# Shaping a minibinder against a cyanobacterial transglycosylase-like protein

A helical tryptophan, with an arginine beside it, is the landmark of this site on a tRNA-guanine(15) transglycosylase-like domain-containing protein from Cyanophyceae. Every structure and binding effect described here is a computational prediction rather than a measurement.

Target: MSTPPPECLHYQDDLNIPFVHIGNYLERHINVVKKNQKLLMKPWIALGGIVPNLLRAPQAISHSRILENLLHFCQEFKNQKLHVFGIGGTATLHIAALLGIHSVDSSGWRNRAARGLIQLPGTGERVIADLGNWRGRRLSEDEFNQLKNCPCPACRQHGVEGLKASGVVGFSNRATHNLWVLLEEARLIEEHLLARTYKDWYKEHLDNTMYRPLIDRLVETSLSQYAGAIDSRLISLSNCLES

Starting binder, 94 residues: SEFEKKRESLFLFYIFLQIIEFIKSKKDAEEFVKSLSEEQKKGFKKLVKLYEKNPDKFKKVVKKYLNLDYSKEEVDEYIEKNKSRLKILFSLLS

Co-folded model of the target and the binder:
Amino acid sequence: MSTPPPECLHYQDDLNIPFVHIGNYLERHINVVKKNQKLLMKPWIALGGIVPNLLRAPQAISHSRILENLLHFCQEFKNQKLHVFGIGGTATLHIAALLGIHSVDSSGWRNRAARGLIQLPGTGERVIADLGNWRGRRLSEDEFNQLKNCPCPACRQHGVEGLKASGVVGFSNRATHNLWVLLEEARLIEEHLLARTYKDWYKEHLDNTMYRPLIDRLVETSLSQYAGAIDSRLISLSNCLES
Amino acid sequence: SEFEKKRESLFLFYIFLQIIEFIKSKKDAEEFVKSLSEEQKKGFKKLVKLYEKNPDKFKKVVKKYLNLDYSKEEVDEYIEKNKSRLKILFSLLS
């Protein structure tokens, strides 16, 4: 999904929440919103374009620029509720939480399930079912052994073999697993942030994700410069995991 | 453990509502229901009846056990959109 051009900000101010895209035109988009009193009066503002940039799609900006854009966006709209499109992985939820983002759009747990993918705590997704068109990483032996102990209702009843099944049963089992894991990730993040134990916990938990360097920088920035804001802005992410 | 059984049944029902549009045939519905334990089938039947008879109480139950907040309009839209699929599901649970 590509970042739309700046002209996409010509959205009607009485129809939807204001929408801004991360990218080279971010500052221009922010200024357009800030100069429009009707848009500033809206209780919500949205940020898009995150996923293509994190995945290094064509026209993607660097992770360092993504961090700068996210921090700038959050500071400029600190008095509004923030929604971010495209964050739905178990590791990327940490980015939203550390920024104090109030809402994320996630249908990814369901779409991943349809594609034969499962999500793992603290890392991301893996291909588990051969549906004929699969791409992506396979489970390591250690990850498979950990999956055998998954407490979600589908895994408790049907085991790992239930996740491999074809048809609607396999889809349902993978969807159940994926949503369960995301809700548990959100709960753990919230618990550790509220208890002020996140800095002691996250490094081992996020030891196997490509987003770890970005999260490290967010922890240093957010916990040292915005510690109170993190606690006060953390909303239950479980309420935002549907579309 | 009665709390946990209710929470699990409600979670699975929520999953079903979120994936119901991907159930494309009676065979798909039969396969889904067949994969449920007897306790899960009993829980689903109770939840369908609760929604039909008292949608406001259903909303409170969902919020209590899953910490999820549905508007009545969202649930009504989902039920109407998937009316035939839910009718098939309910008959299979009888």
């Amino acid at each position: 999904m590509s970042t739309p051009p700046p002209e996409c900000l010509h959205y009607q101010d009485d129809l939807n929440i204001p929408f801004v895209h991360i990218g080279n035109y971010l500052e221009r988009h922010i200024n357009v919103v800030k100069k429009n009193q009707k848009l500033l009066m809206k209780p919500w503002i949205a940020l898009g374009g995150i996923v293509p940039n994190l995945l290094r799609a064509p026209q993607a900006i660097s992770h360092s620029r993504i961090l700068e854009n996210l921090l700038h966006f959050c500071q400029e709209f600190k008095n509004q509720k923030l929604h971010v499109f495209g964050i739905g992985g178990t590791a990327t939820l940490h980015i939203a939480a550390l920024l104090g983002i109030h809402s994320v759009d996630s249908s990814g747990w369901r779409n991943r399930a349809a594609r034969g993918l499962i999500q793992l705590p603290g890392t991301g997704e893996r291909v588990i079912a051969d549906l004929g068109n699969w791409r992506g990483r396979r489970l390591s032996e250690d990850e498979f052994n950990q999956l055998k102990n998954c407490p979600c209702p589908a895994c408790r009843q049907h085991g790992v073999e239930g996740l491999k099944a074809s048809g609607v049963v396999g889809f349902s089992n993978r969807a159940t697993h994926n949503l369960w894991v995301l809700l548990e990730e959100a709960r753990l993040i919230e618990e550790h942030l509220l208890a002020r134990t996140y800095k002691d916990w996250y490094k081992e938990h996020l030891d196997n994700t490509m987003y770890r360097p970005l999260i490290d920088r967010l922890v240093e920035t957010s916990l040292s410069q915005y510690a109170g804001a993190i606690d006060s802005r953390l909303i239950s992410l479980s309420n935002c995991l549907e579309s | 453990s009665e709390f946990e059984k209710k929470r699990e049944s409600l979670f699975l029902f929520y999953i079903f509502l979120q994936i119901i549009e991907f159930i494309k045939s009676k065979k798909d519905a039969e396969e889904f229901v067949k994969s449920l334990s007897e306790e899960q089938k009993k829980g689903f039947k109770k939840l369908v009846k609760l929604y039909e008879k008292n949608p406001d109480k259903f909303k409170k139950v969902v919020k209590k056990y899953l910490n999820l907040d549905y508007s009545k309009e969202e649930v009504d839209e989902y039920i109407e959109k998937n009316k035939s699929r839910l009718k098939i599901l309910f008959s299979l649970l009888s």

The binder lays helix 1 against the target's W109, R110 and the helical stretch from F171 to W180, while helix 2 meets target V168, V169 and S172. Each design is made from the running best.

## D28->E, L68->P and D69->H

Against the starting binder, the predicted outcome of these swaps is a gain. In a loop that previously made no steady contact, H69 packs on target I17, W44 and H83, while P68 grazes N16. Helix 2's E28 still meets target V168. The histidine's new foothold may explain the gain, but the pose also shifts and no swap is isolated. All three carry forward.

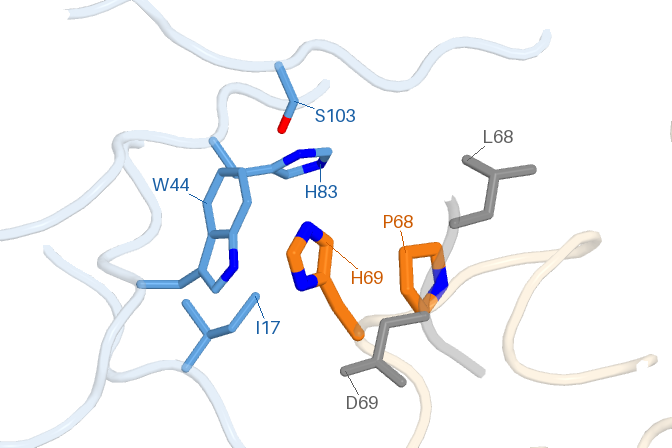
Binder D69->H and L68->P near target I17, W44 and H83, with the old binder laid onto the new pose, old side chains gray, new ones orange and target residues blue. These views use one predicted model apiece and draw its polar contacts as dashes; the text follows the consensus of the predictions, so the two can differ.

## F11->L, L36->I and Q40->L

Predicted affinity for this design is similar to the running best's. On helix 1, leucine keeps target P153, L179 and W180 but loses T176 and L183. Loop I36 and helix 3's L40 remain marginal. In a shifted pose, binder R7 picks up target W180 and L183, perhaps compensating. The swaps are dropped.

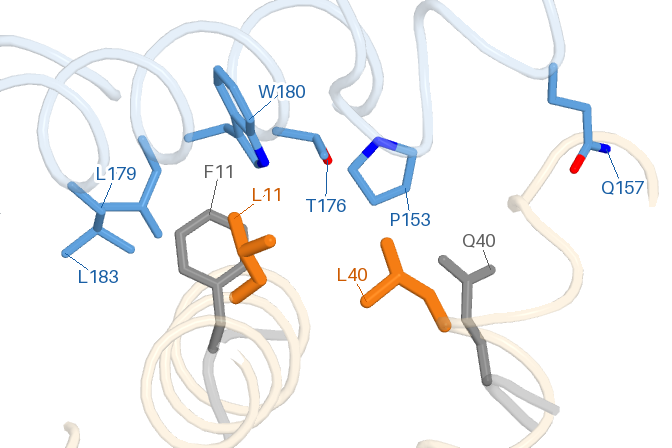
Binder F11->L and Q40->L near target P153, T176, L179 and W180.

## E28->F

The E28->F form is predicted to grip the target less tightly. The ring still packs on target V168, but the pose moves and binder S35 loses target Q157 and V169. Its bulk may unseat helix 2, so glutamate stays.

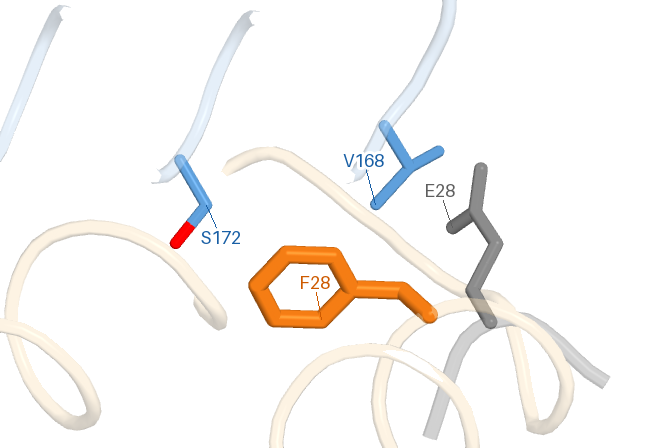
Binder E28->F beside target V168 and S172, with the old binder laid onto the new pose.

## Y14->L and F32->N

Together these swaps are a large predicted setback, and no reliable pose emerges. Helix 1's Y14 had packed on target L179, and helix 2's F32 on S172. Losing both rings may weaken both helices' hold, though their shares cannot be separated. Neither swap is kept.

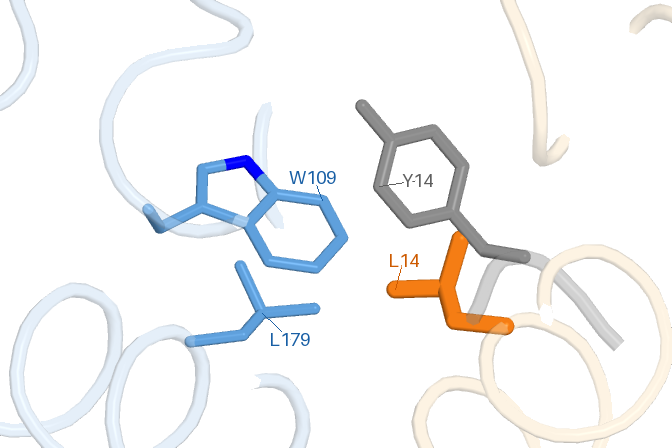
Binder Y14->L beside target W109 and L179.

## Q18->A

This design is predicted to bind more tightly than the running best. Helix 1's glutamine packed on target W109 and hydrogen-bonded to R110. Alanine gives up that bonding but nestles against W109, R110 and F171, while binder E21 gains a salt bridge to R110. A small side chain probably lets the helix seat more snugly. A18 carries forward.

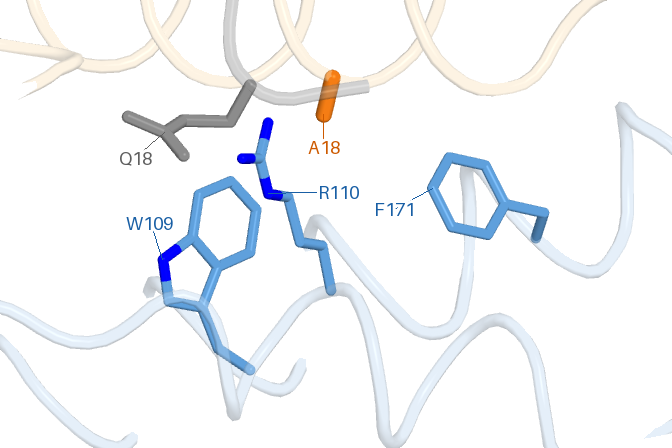
Binder Q18->A among target W109, R110 and F171.

## Y14->N

In the models, Y14->N binds as well as the running best. Asparagine still meets target W109 and L179, so the ring seems dispensable. That casts suspicion on F32->N in the earlier pair, although leucine at 14 is untested alone. Tyrosine stays.

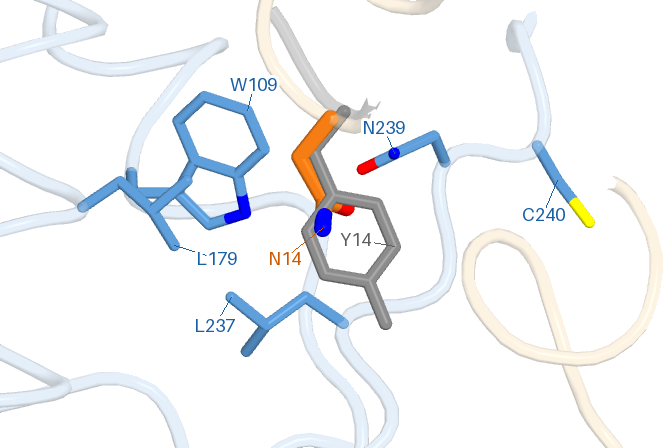
Binder Y14->N beside target W109 and L179.

## A18->K, F22->L and K64->R

The computed outcome is a large loss, with no trustworthy pose. Lysine puts length and positive charge beside target R110, where alanine had fitted. Leucine removes helix 1's ring from target G167, V168 and F171, while helix 4's K64 was only peripheral. Either helix 1 swap could be responsible, and all three are discarded.

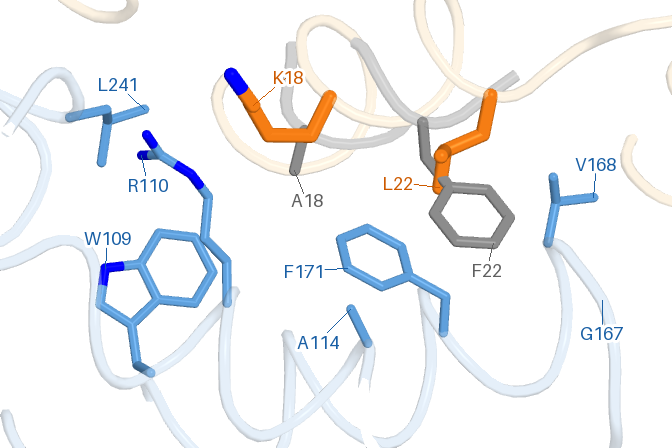
Binder A18->K and F22->L near target W109, R110, V168 and F171.

## Y65->Q

Modelled affinity after this swap is about unchanged. Helix 4's tyrosine packed on and hydrogen-bonded to target R110, whereas glutamine only brushes W109 and R110. Those contacts apparently contribute little. The running best stands.

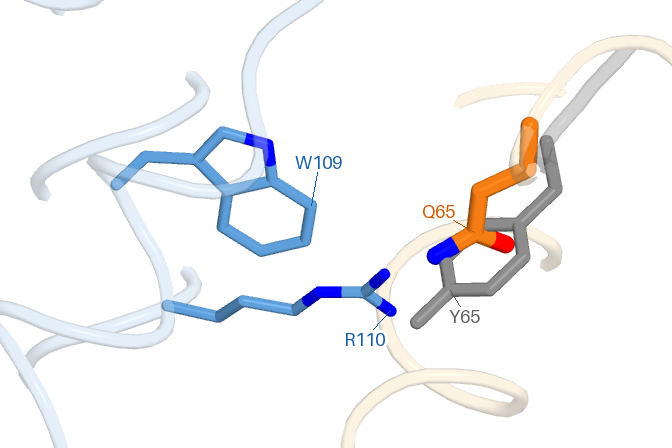
Binder Y65->Q beside target W109 and R110.

## F22->I

The isoleucine form is expected to hold the target less tightly. It keeps target F171 but loses G167 and V168. A flat ring probably spans this surface better than a short, branched side chain, and the swap is dropped.

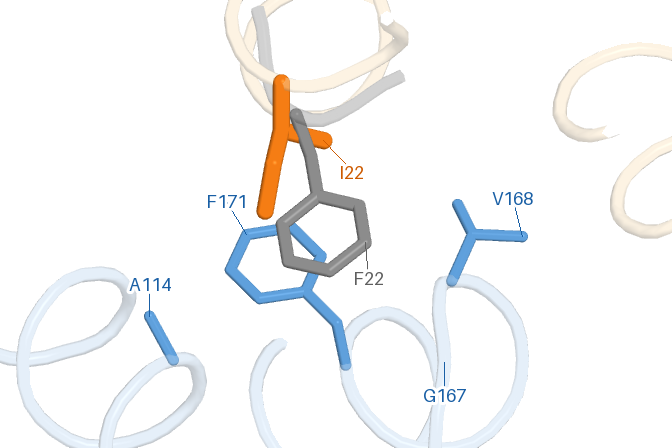
Binder F22->I near target G167, V168 and F171.

## I19->F, F22->L and F32->L

These swaps are a major setback for predicted binding. On helix 1, F19 loses target F171 and L22 loses G167. On helix 2, L32 loses V168 and hardly reaches S172. The pose shifts, suggesting that shape matters in this cluster even when every residue stays hydrophobic. None is kept.

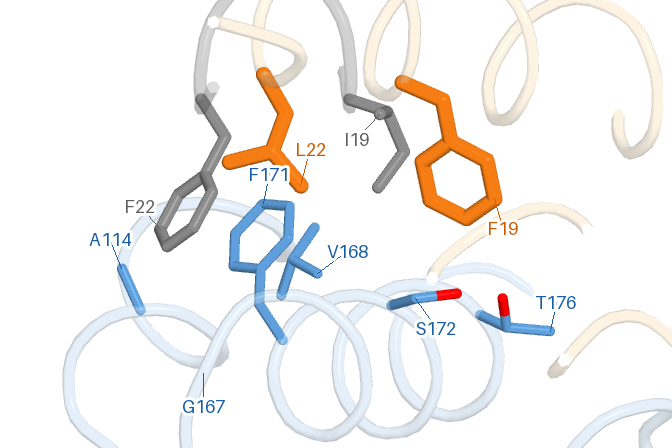
Binder F22->L and I19->F near target V168, F171 and S172.

## K6->L, E28->P and N67->S

This design is predicted to bind far less tightly and has no dependable pose. Helix 1's K6, helix 2's E28 and loop N67 only skimmed the target, so their contacts do not explain the loss. Proline might distort helix 2. The swaps are discarded.

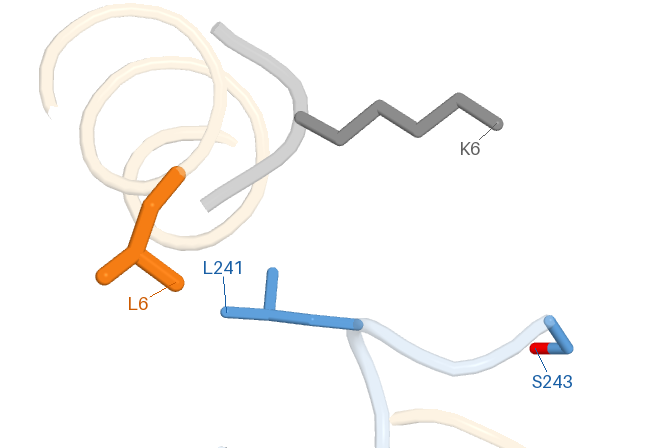
Binder K6->L near target L241 and S243, with the variant laid onto the earlier design's pose.

## R7->I, L10->Y and F22->A

These helix 1 swaps make a much worse binder in the models. I7 trades target L241 for W180 and L183, Y10 loses L241, and A22 retains only F171. The pose moves too. Losing the ring at 22 fits the isoleucine result, but may not be the whole cause. The running best remains.

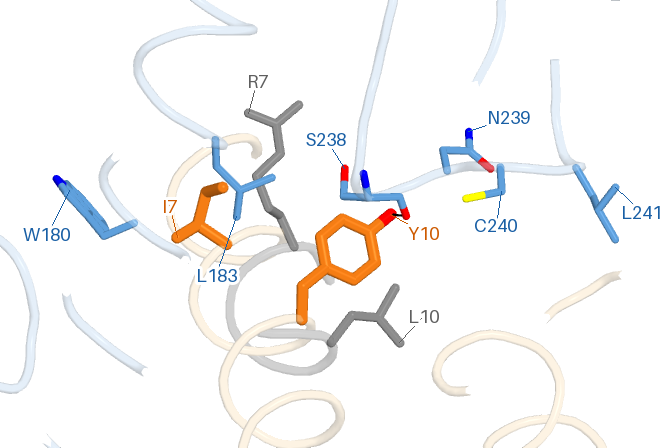
Binder R7->I and L10->Y near target W180, L183 and L241.

## F3->V, L10->F and E28->V

The predicted outcome here is a wash. On helix 1, V3 makes no lasting contact, like F3, and F10 trades target L241 for S243. Helix 2's V28 packs on target V168, suggesting that position 28 does not need an acid. Nothing carries forward.

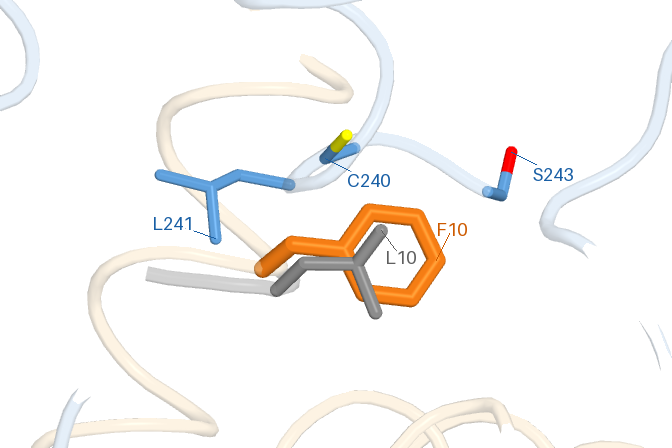
Binder L10->F near target C240, L241 and S243.

## A18->L, I23->D and Y70->F

Computed affinity for this design is far lower. L18 loses alanine's hold on target W109, R110 and F171, and the pose shifts. Loop positions 23 and 70 lose only glancing contacts. Crowding at 18 is plausible, though not isolated. All three swaps are dropped.

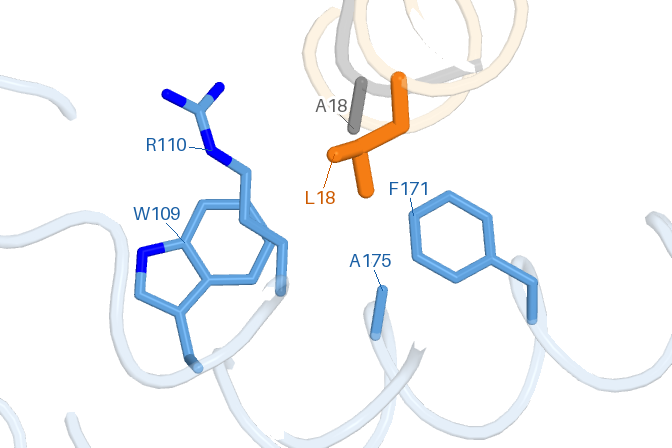
Binder A18->L near target W109, R110 and F171.

## K6->Y, I19->R and E31->F

This form is predicted to grip far more weakly, and no convincing pose appears. Binder K6 and helix 2's E31 were marginal, but I19 packed on target F171 and S172. A long, charged arginine probably suits that snug spot poorly, although it is not tested alone. None is retained.

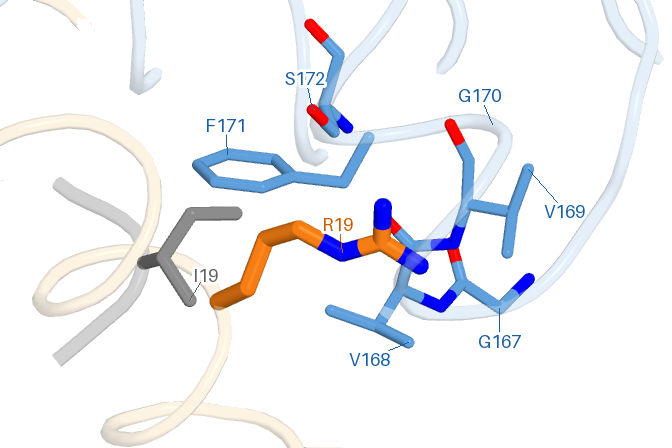
Binder I19->R near target V168, F171 and S172, with the variant laid onto the earlier design's pose.

## F3->R and F22->Y

This pair is a predicted improvement. Near the start of helix 1, R3 forms a salt bridge with target E190, where phenylalanine had no steady partner. Y22 preserves the ring's packing on target G167, V168 and F171. Either swap could supply the gain, and both carry forward.

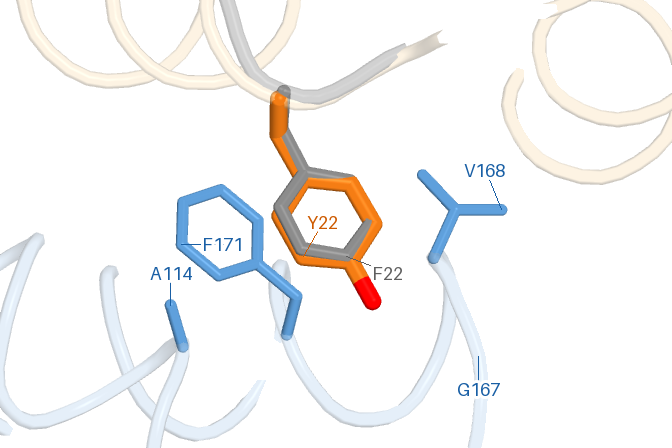
Binder F22->Y against target G167, V168 and F171.

## D56->E, Y65->S and N67->Y

This design is expected to bind about as tightly as the running best. On helix 4, position 56 stays off the target and S65 loses target W109 and R110. Loop Y67 exchanges a hydrogen bond to target D105 for packing on H83 and F85. These changes may cancel or each matter little. They are not kept.

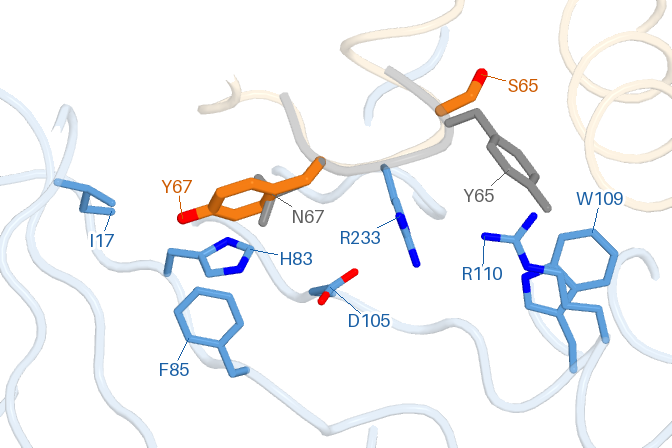
Binder N67->Y and Y65->S near target H83, F85, D105, W109 and R110.

## What this target wants

The best design overall carries F3->R, Q18->A, F22->Y, D28->E, L68->P and D69->H. It has a confidently modelled interface and is predicted to bind far better than the start.

Final binder: SEREKKRESLFLFYIFLAIIEYIKSKKEAEEFVKSLSEEQKKGFKKLVKLYEKNPDKFKKVVKKYLNPHYSKEEVDEYIEKNKSRLKILFSLLS

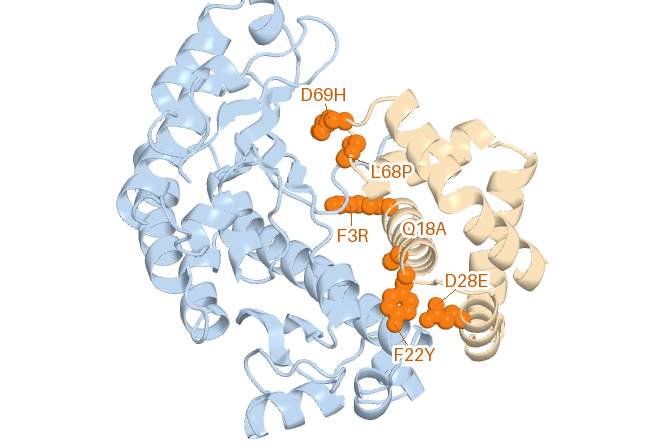
The final complex, target pale blue and binder pale orange, with side chains that differ from the start as orange spheres.

The predictions favor a closely fitted helix 1, with small alanine at binder 18 against target W109, R110 and F171, and an aromatic ring at 22 across G167, V168 and F171. Single swaps support both choices. Binder F11 and I15 supply hydrophobic packing around target T176 and L179, while I19 and F32 cover V168 and S172, though none is tested alone.

Around that core, the favored design pairs binder R3 with target E190 and binder E21 with target R110, and sets binder H69 against target I17, W44 and H83. Binder positions 14 and 65 tolerate smaller polar residues.

The predictions argue against phenylalanine at binder 28 and losing the ring at 22. On the weaker evidence of combined swaps, they also discourage leucine or lysine at 18, bulk or charge at 19, proline at 28 and shrinking F32.